# Fitting a nanobody to an acyl-CoA-binding domain, swap by swap

A tryptophan sits right beside a phenylalanine in a loop of acyl-CoA-binding domain-containing protein 5A, from Pancrustacea. This aromatic pair and the helices near it form the site our binder, a nanobody, is modelled against. All structures and outcomes here come from computation, and none from measurement.

The target sequence: MKNEYDSNANLRYGAFRRSTMAGSSPQQQFDAAVQLIRGLPKDGPFQPSNDMKLRLYGFFKQATEGPCTQPAPSFWDVVGKAKWAAWKNLGDLPSEQAMTSYVDEIKQTSVGV

The starting nanobody: QVQLVESGGGLVQAGGSLRLSCAASGRTISKYVMGWFRQAPGKERDIVAAISWDGRKTYYADSVKGRFTISRDNAKNTVYLQMNSLKPEDTAVYYCNASFYIYDNGEFYESWGQGTQVTVSS

Residues are numbered sequentially along each chain, without an antibody numbering scheme.

At the start, the binder's Val33 (CDR1), Ile47 (framework) and Ala50, Ser52, Lys57 and Tyr59 (CDR2) gather around the target's Phe75 and Trp76. The binder's CDR3 loop lies along the target's helix bearing Val78 and Ala82. In each round, a script makes swaps in the template, the best design so far, and the variant is compared with it.

## Round 1: K57R, Y59R, S99R

What do three arginines do, two in CDR2 and one in CDR3? They are predicted to weaken binding greatly.

In the template, the binder's Lys57 and Tyr59 rest on the target's aromatic pair, and its Ser99 meets the target's Val78. The variant cannot be placed reliably, so its contacts are unknown. This much bulk and charge may be hard to fit against a nonpolar surface.

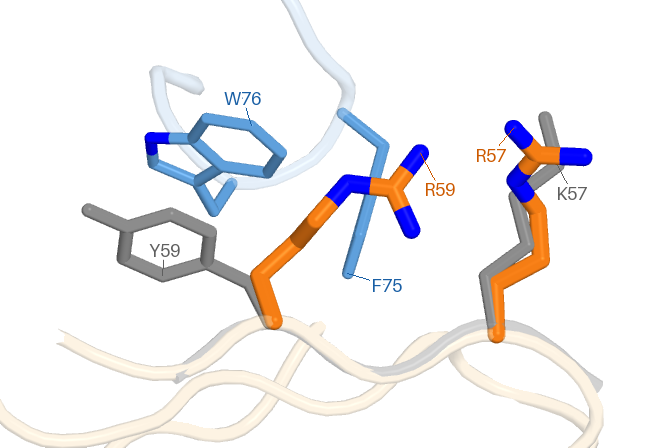
Y59R and K57R, overlaid on the template's pose near the target's Phe75 and Trp76, with old side chains in gray, new ones in orange and target residues in blue. Here and below, any dashes link polar atoms that lie close in one sampled model; some don't hold up in repeat predictions, and the text doesn't count them.

## Round 2: Y59W

How does a larger ring fare at position 59? Predicted binding is weaker.

The binder's Tyr59 touches both Phe75 and Trp76 of the target, but tryptophan yields no dependable pose. Its double ring may not fit the space. Matching an aromatic patch with a bigger aromatic is no guarantee of a gain.

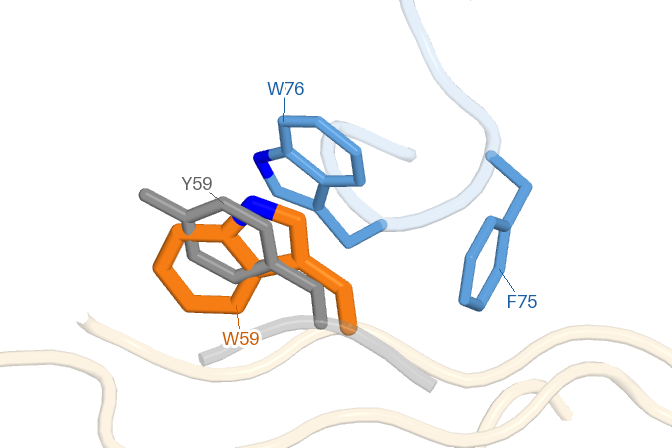
Y59W beside the target's Phe75 and Trp76.

## Round 3: S99D, Y103F, N105K

What comes of two new charges and a phenylalanine in CDR3? The set is predicted to impair binding.

Phenylalanine lacks the hydroxyl of the binder's Tyr103, which lies against the target's Ala85 and hydrogen-bonds to its Asn89. S99D puts a charge where the binder meets the target's nonpolar Val78, while the binder's Asn105 has no lasting contact to lose. With the new pose uncertain, the cause stays open.

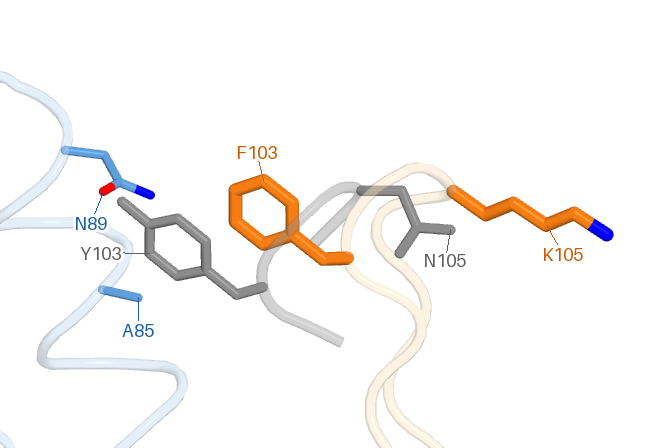
Y103F and N105K, overlaid on the template's pose, with the target's Ala85 and Asn89.

## Round 4: S52T, Y59F, Y103D

What if two modest CDR2 swaps accompany an aspartate at 103? Together they are predicted to be harmful.

Threonine adds a methyl group where the binder's Ser52 meets the target's Phe75. The binder also loses a hydroxyl at 59 and the ring that touches the target's Ala85. No trustworthy pose emerges to show which change matters.

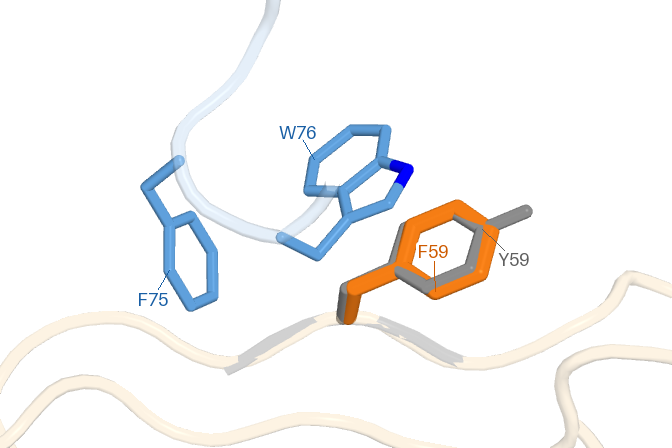
Y59F, overlaid on the template's pose, near the target's Phe75 and Trp76.

## Round 5: S52M, Y59N, S99A

How does the binder take methionine at 52, asparagine at 59 and alanine at 99? Predicted binding is much weaker.

The original residues touch the target's Phe75, Trp76 and Val78, and the variant's placement is unresolved. Methionine might crowd Phe75 while asparagine covers less of the rings than tyrosine does, though neither is tested alone.

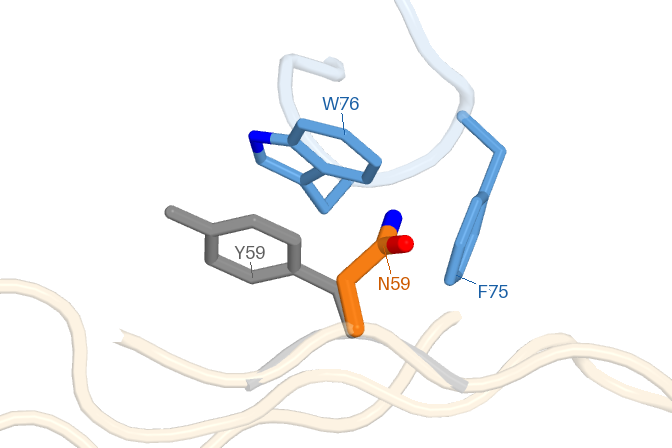
Y59N, overlaid on the template's pose, by the target's Phe75 and Trp76.

## Round 6: I102D

What happens when a CDR3 isoleucine becomes aspartate? The swap is predicted to strengthen binding, and the variant becomes the template.

Neither side chain keeps a contact with the target, so the effect looks indirect. The binder's neighboring Tyr101 leaves the target's Ala85, meets Leu54 and hydrogen-bonds to Asp51. The binder's Val33 also reaches the target's Trp76. Aspartate, more comfortable in water than isoleucine, may let the loop settle differently.

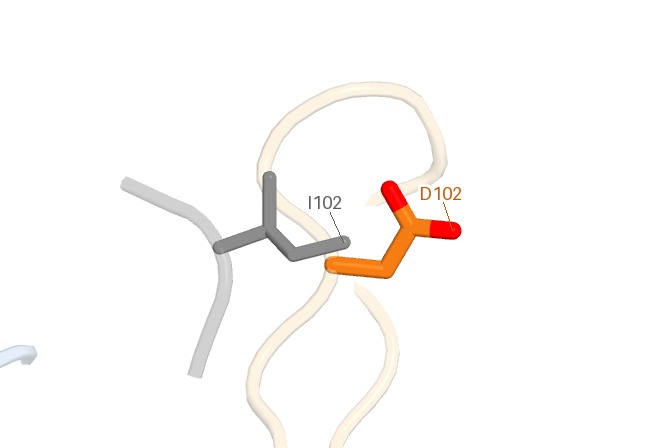
I102D, with the old binder overlaid on the new pose and no target residue near enough to draw.

## Round 7: S52A

Does the hydroxyl at position 52 matter? Removing it is predicted to be harmless, with no clear gain, so the template keeps serine.

Alanine sits against the target's Phe75 just as serine does. This suggests that a small side chain is enough here, polar or not.

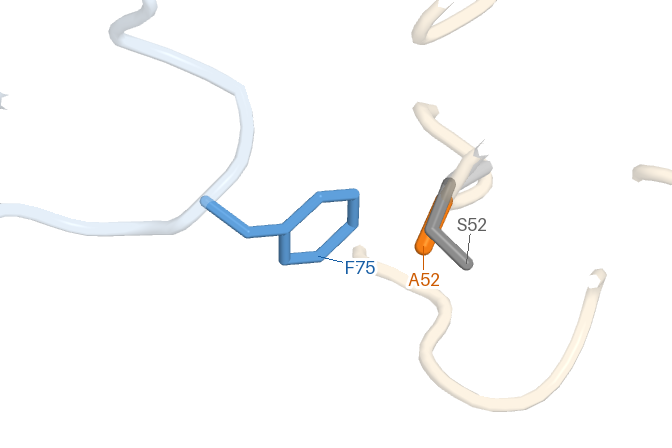
S52A next to the target's Phe75.

## Round 8: I51L, G106D, E107D

What do a CDR2 leucine and a pair of CDR3 aspartates bring? They are predicted to impair binding severely.

Binder position 51 only grazes the target's Phe75 either way. The binder's new Asp106, however, presses against the target's Asp51, where like charges probably repel. Its shorter Asp107 loses the hydrogen bond that glutamate makes to the target's Asn50, and its Tyr101 loses the bond to Asp51.

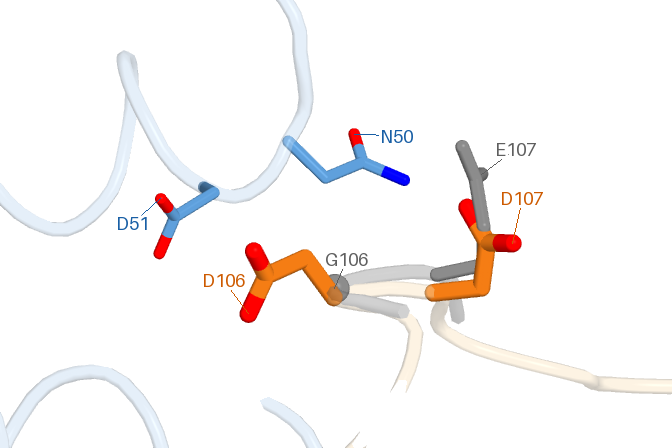
G106D and E107D with the target's Asn50 and Asp51.

## Round 9: Y101F, Y103F, E107G

What follows when CDR3 trades two tyrosines for phenylalanines and a glutamate for glycine? The combination is predicted to weaken binding.

The binder's Phe101 gains the target's Val78, and its Phe103 settles on Ala82. But Phe101 has no hydroxyl to offer the target's Asp51, and Gly107 gives up the bond to Asn50. The binder's Phe108 also slips off the target's Asn50, Leu54 and Ala82. The added nonpolar contact apparently fails to cover these losses.

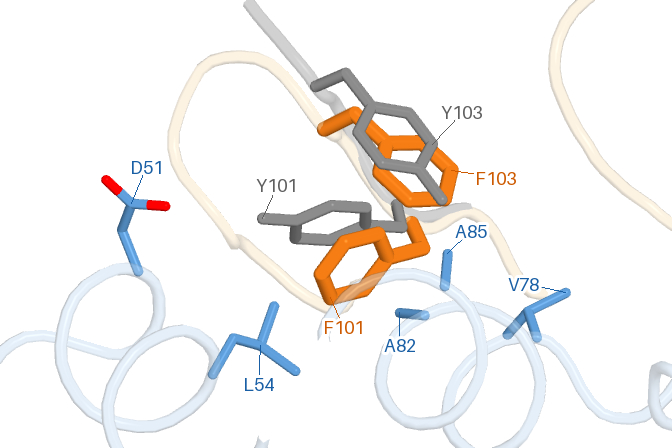
Y101F and Y103F among the target's Asp51, Leu54, Val78, Ala82 and Ala85.

## Round 10: Y59D, S99H, Y103K

How do aspartate at 59, histidine at 99 and lysine at 103 fare together? Predicted binding is stronger, and all three enter the template.

The binder's Asp59 still touches the target's aromatic pair and adds a hydrogen bond to Trp76, whose ring NH is a natural partner for a carboxylate. His99 keeps serine's contact with the target's Val78, while Lys103 holds no contact where tyrosine only brushed the helix. The backbone of the binder's Gly106 also bonds to the target's Asn50. The new bonds plausibly help, but the credit belongs to the set.

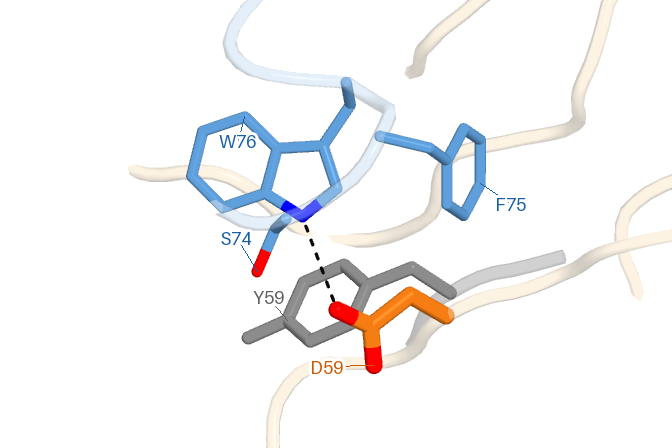
Y59D beside the target's Ser74, Phe75 and Trp76.

## Round 11: A50I, K57L, Y101V

What is the effect of three branched, nonpolar side chains? They are predicted to be very harmful.

No reliable pose results. Leucine removes a positive charge near the target's Lys81, which might be welcome. But isoleucine may crowd the aromatic pair that the binder's Ala50 touches, and valine cannot reproduce Tyr101's hydrogen bond to the target's Asp51.

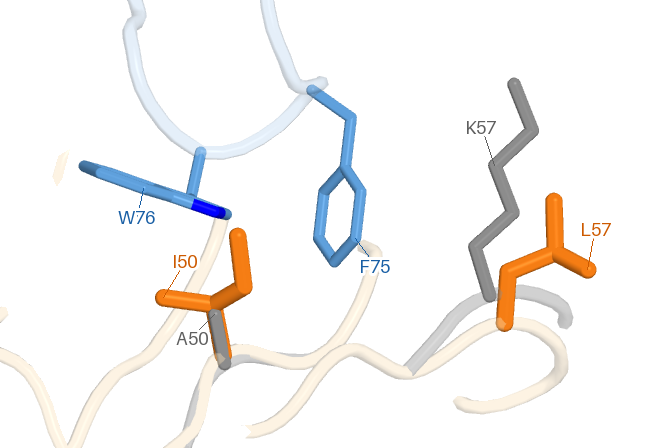
A50I and K57L, overlaid on the template's pose, near the target's Phe75 and Trp76.

## Round 12: A50M, K57V, D59S

What about methionine, valine and serine in CDR2? Predicted binding is far weaker.

All three binder positions touch the target's Phe75 in the template, and Asp59 bonds to its Trp76. The variant's pose is too uncertain to read. As in round 11, position 50 grows, so crowding is possible, but both rounds also replace the binder's Lys57.

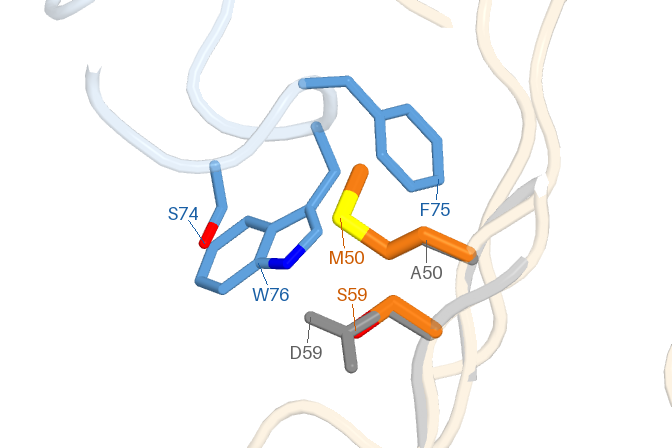
D59S and A50M, overlaid on the template's pose, with the target's Ser74, Phe75 and Trp76.

## Round 13: V33R, T58S, Y101L

How does one swap in each CDR play out? The trio is predicted to weaken binding sharply.

The binder's Val33 nestles among the target's Phe75, Trp76 and Val78, a likely poor home for a long, charged arginine. Leucine at 101 cannot hydrogen-bond through its side chain to the target's Asp51, while the binder's Thr58 has only a glancing contact to lose. Without a credible pose, these remain inferences.

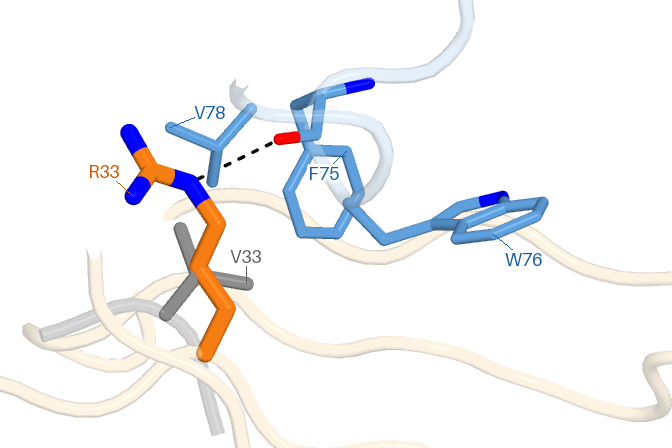
V33R with the target's Phe75, Trp76 and Val78.

## Round 14: K57F, D59L, F108N

What if CDR2 turns more nonpolar while CDR3 gains an asparagine? This is predicted to impair binding heavily.

Again, the variant has no convincing placement. Phenylalanine adds bulk by the target's Phe75, and leucine cannot keep the hydrogen bond to Trp76. The binder's Phe108 spans the target's Asn50, Val78, Val79 and Ala82, a mostly nonpolar surface that asparagine would probably cover poorly.

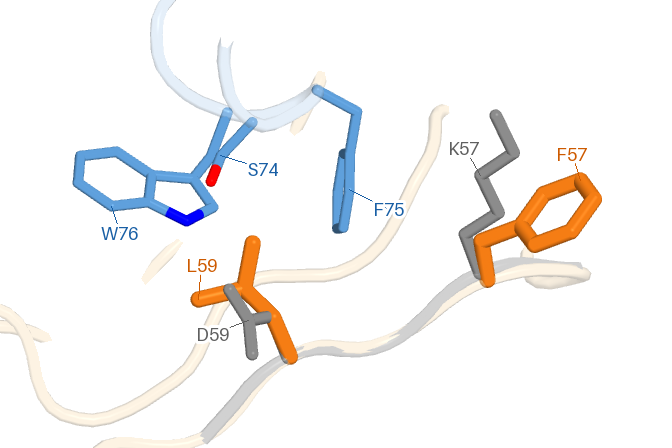
K57F and D59L, overlaid on the template's pose, near the target's Ser74, Phe75 and Trp76.

## Round 15: F100M, G106Q, Y109L

What do methionine, glutamine and leucine do in CDR3? They are predicted to improve binding, and all three are carried forward.

The binder's Gln106 keeps the backbone bond to the target's Asn50, adds a hydrogen bond to Ser49 and lies against Asp51. Unlike the aspartate of round 8, it brings no negative charge. The binder's Lys103 now forms a salt bridge with the target's Asp51, and its Tyr101 trades Ala82 for Asn50. Positions 100 and 109 have little or no target contact before or after, though they could still shape the loop.

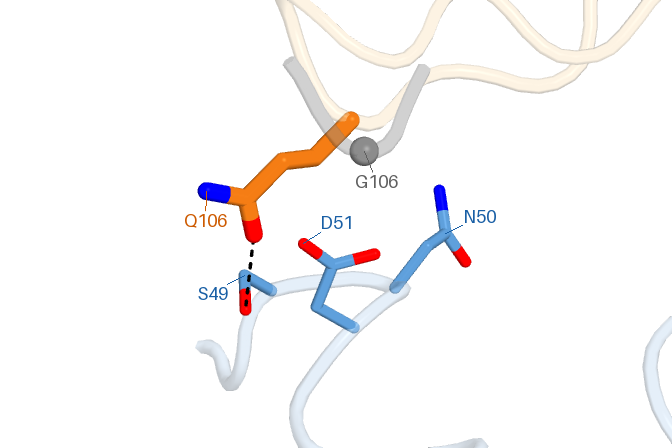
G106Q with the target's Ser49, Asn50 and Asp51.

## Round 16: K103Y

What does restoring the starting tyrosine at 103 do? Predicted binding becomes much weaker.

The salt bridge from the binder's Lys103 to the target's Asp51 disappears, and tyrosine finds no stable contact in its place. Because this swap stands alone, it is good evidence that lysine matters in this template, probably through its charge.

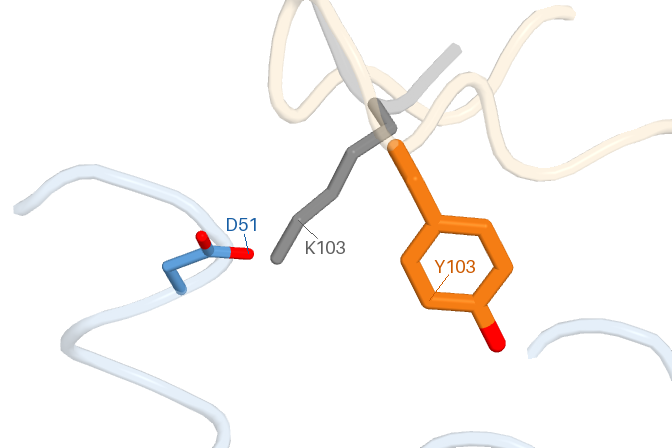
K103Y near the target's Asp51.

## Round 17: D59Y, H99K, Q106G

What happens when positions 59 and 106 revert and 99 becomes lysine? The swaps are predicted to be strongly harmful.

The binder's Tyr59 still touches the aromatic pair but lacks the hydrogen bond to the target's Trp76. Lys99 keeps the contact with the target's Val78. Gly106 loses the target's Ser49 and Asp51, and although the binder's Tyr101 gains Leu54, its Lys103 loses the salt bridge. The vanished polar links are a likely explanation.

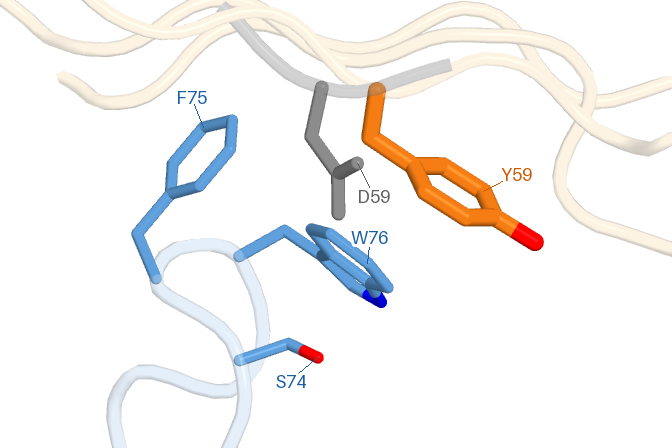
D59Y beside the target's Ser74, Phe75 and Trp76.

## What this target wants

The best design is the template from round 15, carrying Y59D, S99H, F100M, I102D, Y103K, G106Q and Y109L. Its predicted binding is far stronger than the starting nanobody's, though the modelled interface is only moderately certain.

Its sequence: QVQLVESGGGLVQAGGSLRLSCAASGRTISKYVMGWFRQAPGKERDIVAAISWDGRKTDYADSVKGRFTISRDNAKNTVYLQMNSLKPEDTAVYYCNAHMYDKDNQEFLESWGQGTQVTVSS

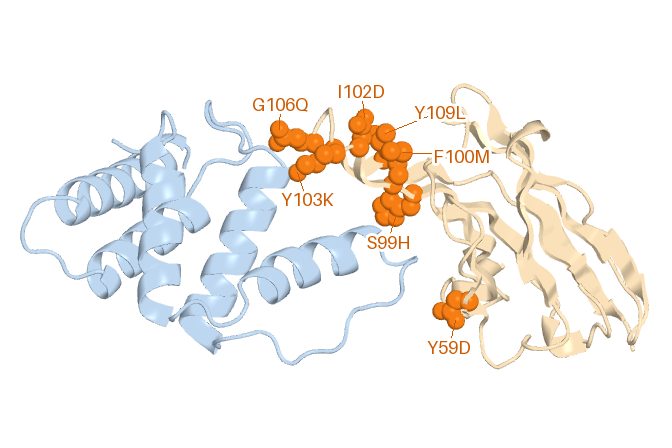
The whole final complex, with the target in pale blue, the binder in pale orange and side chains that differ from the start as orange spheres.

Around the target's Phe75, Trp76 and Val78, the predictions favor a mostly compact lining: the binder's Val33, Ile47, Ala50 and either serine or alanine at 52. The binder's Lys57 and His99 complete the cover, and its Asp59 adds a hydrogen bond to Trp76. The large nonpolar ring of its Phe108 lies across the target's Val78, Val79 and Ala82.

At the target's Ser49, Asn50 and Asp51, the predictions favor polar partners from the binder: a tyrosine hydroxyl at 101, a lysine's positive charge at 103 and a neutral glutamine at 106. Aspartate at 102 is favored too, without touching the target.

They disfavor tryptophan at 59 and a return to tyrosine at 103. More tentatively, since these swaps come in groups, they argue against negative charge beside the target's Asp51, bulky side chains at binder positions 33 and 50, and giving up the hydroxyl at 101 or the ring at 108.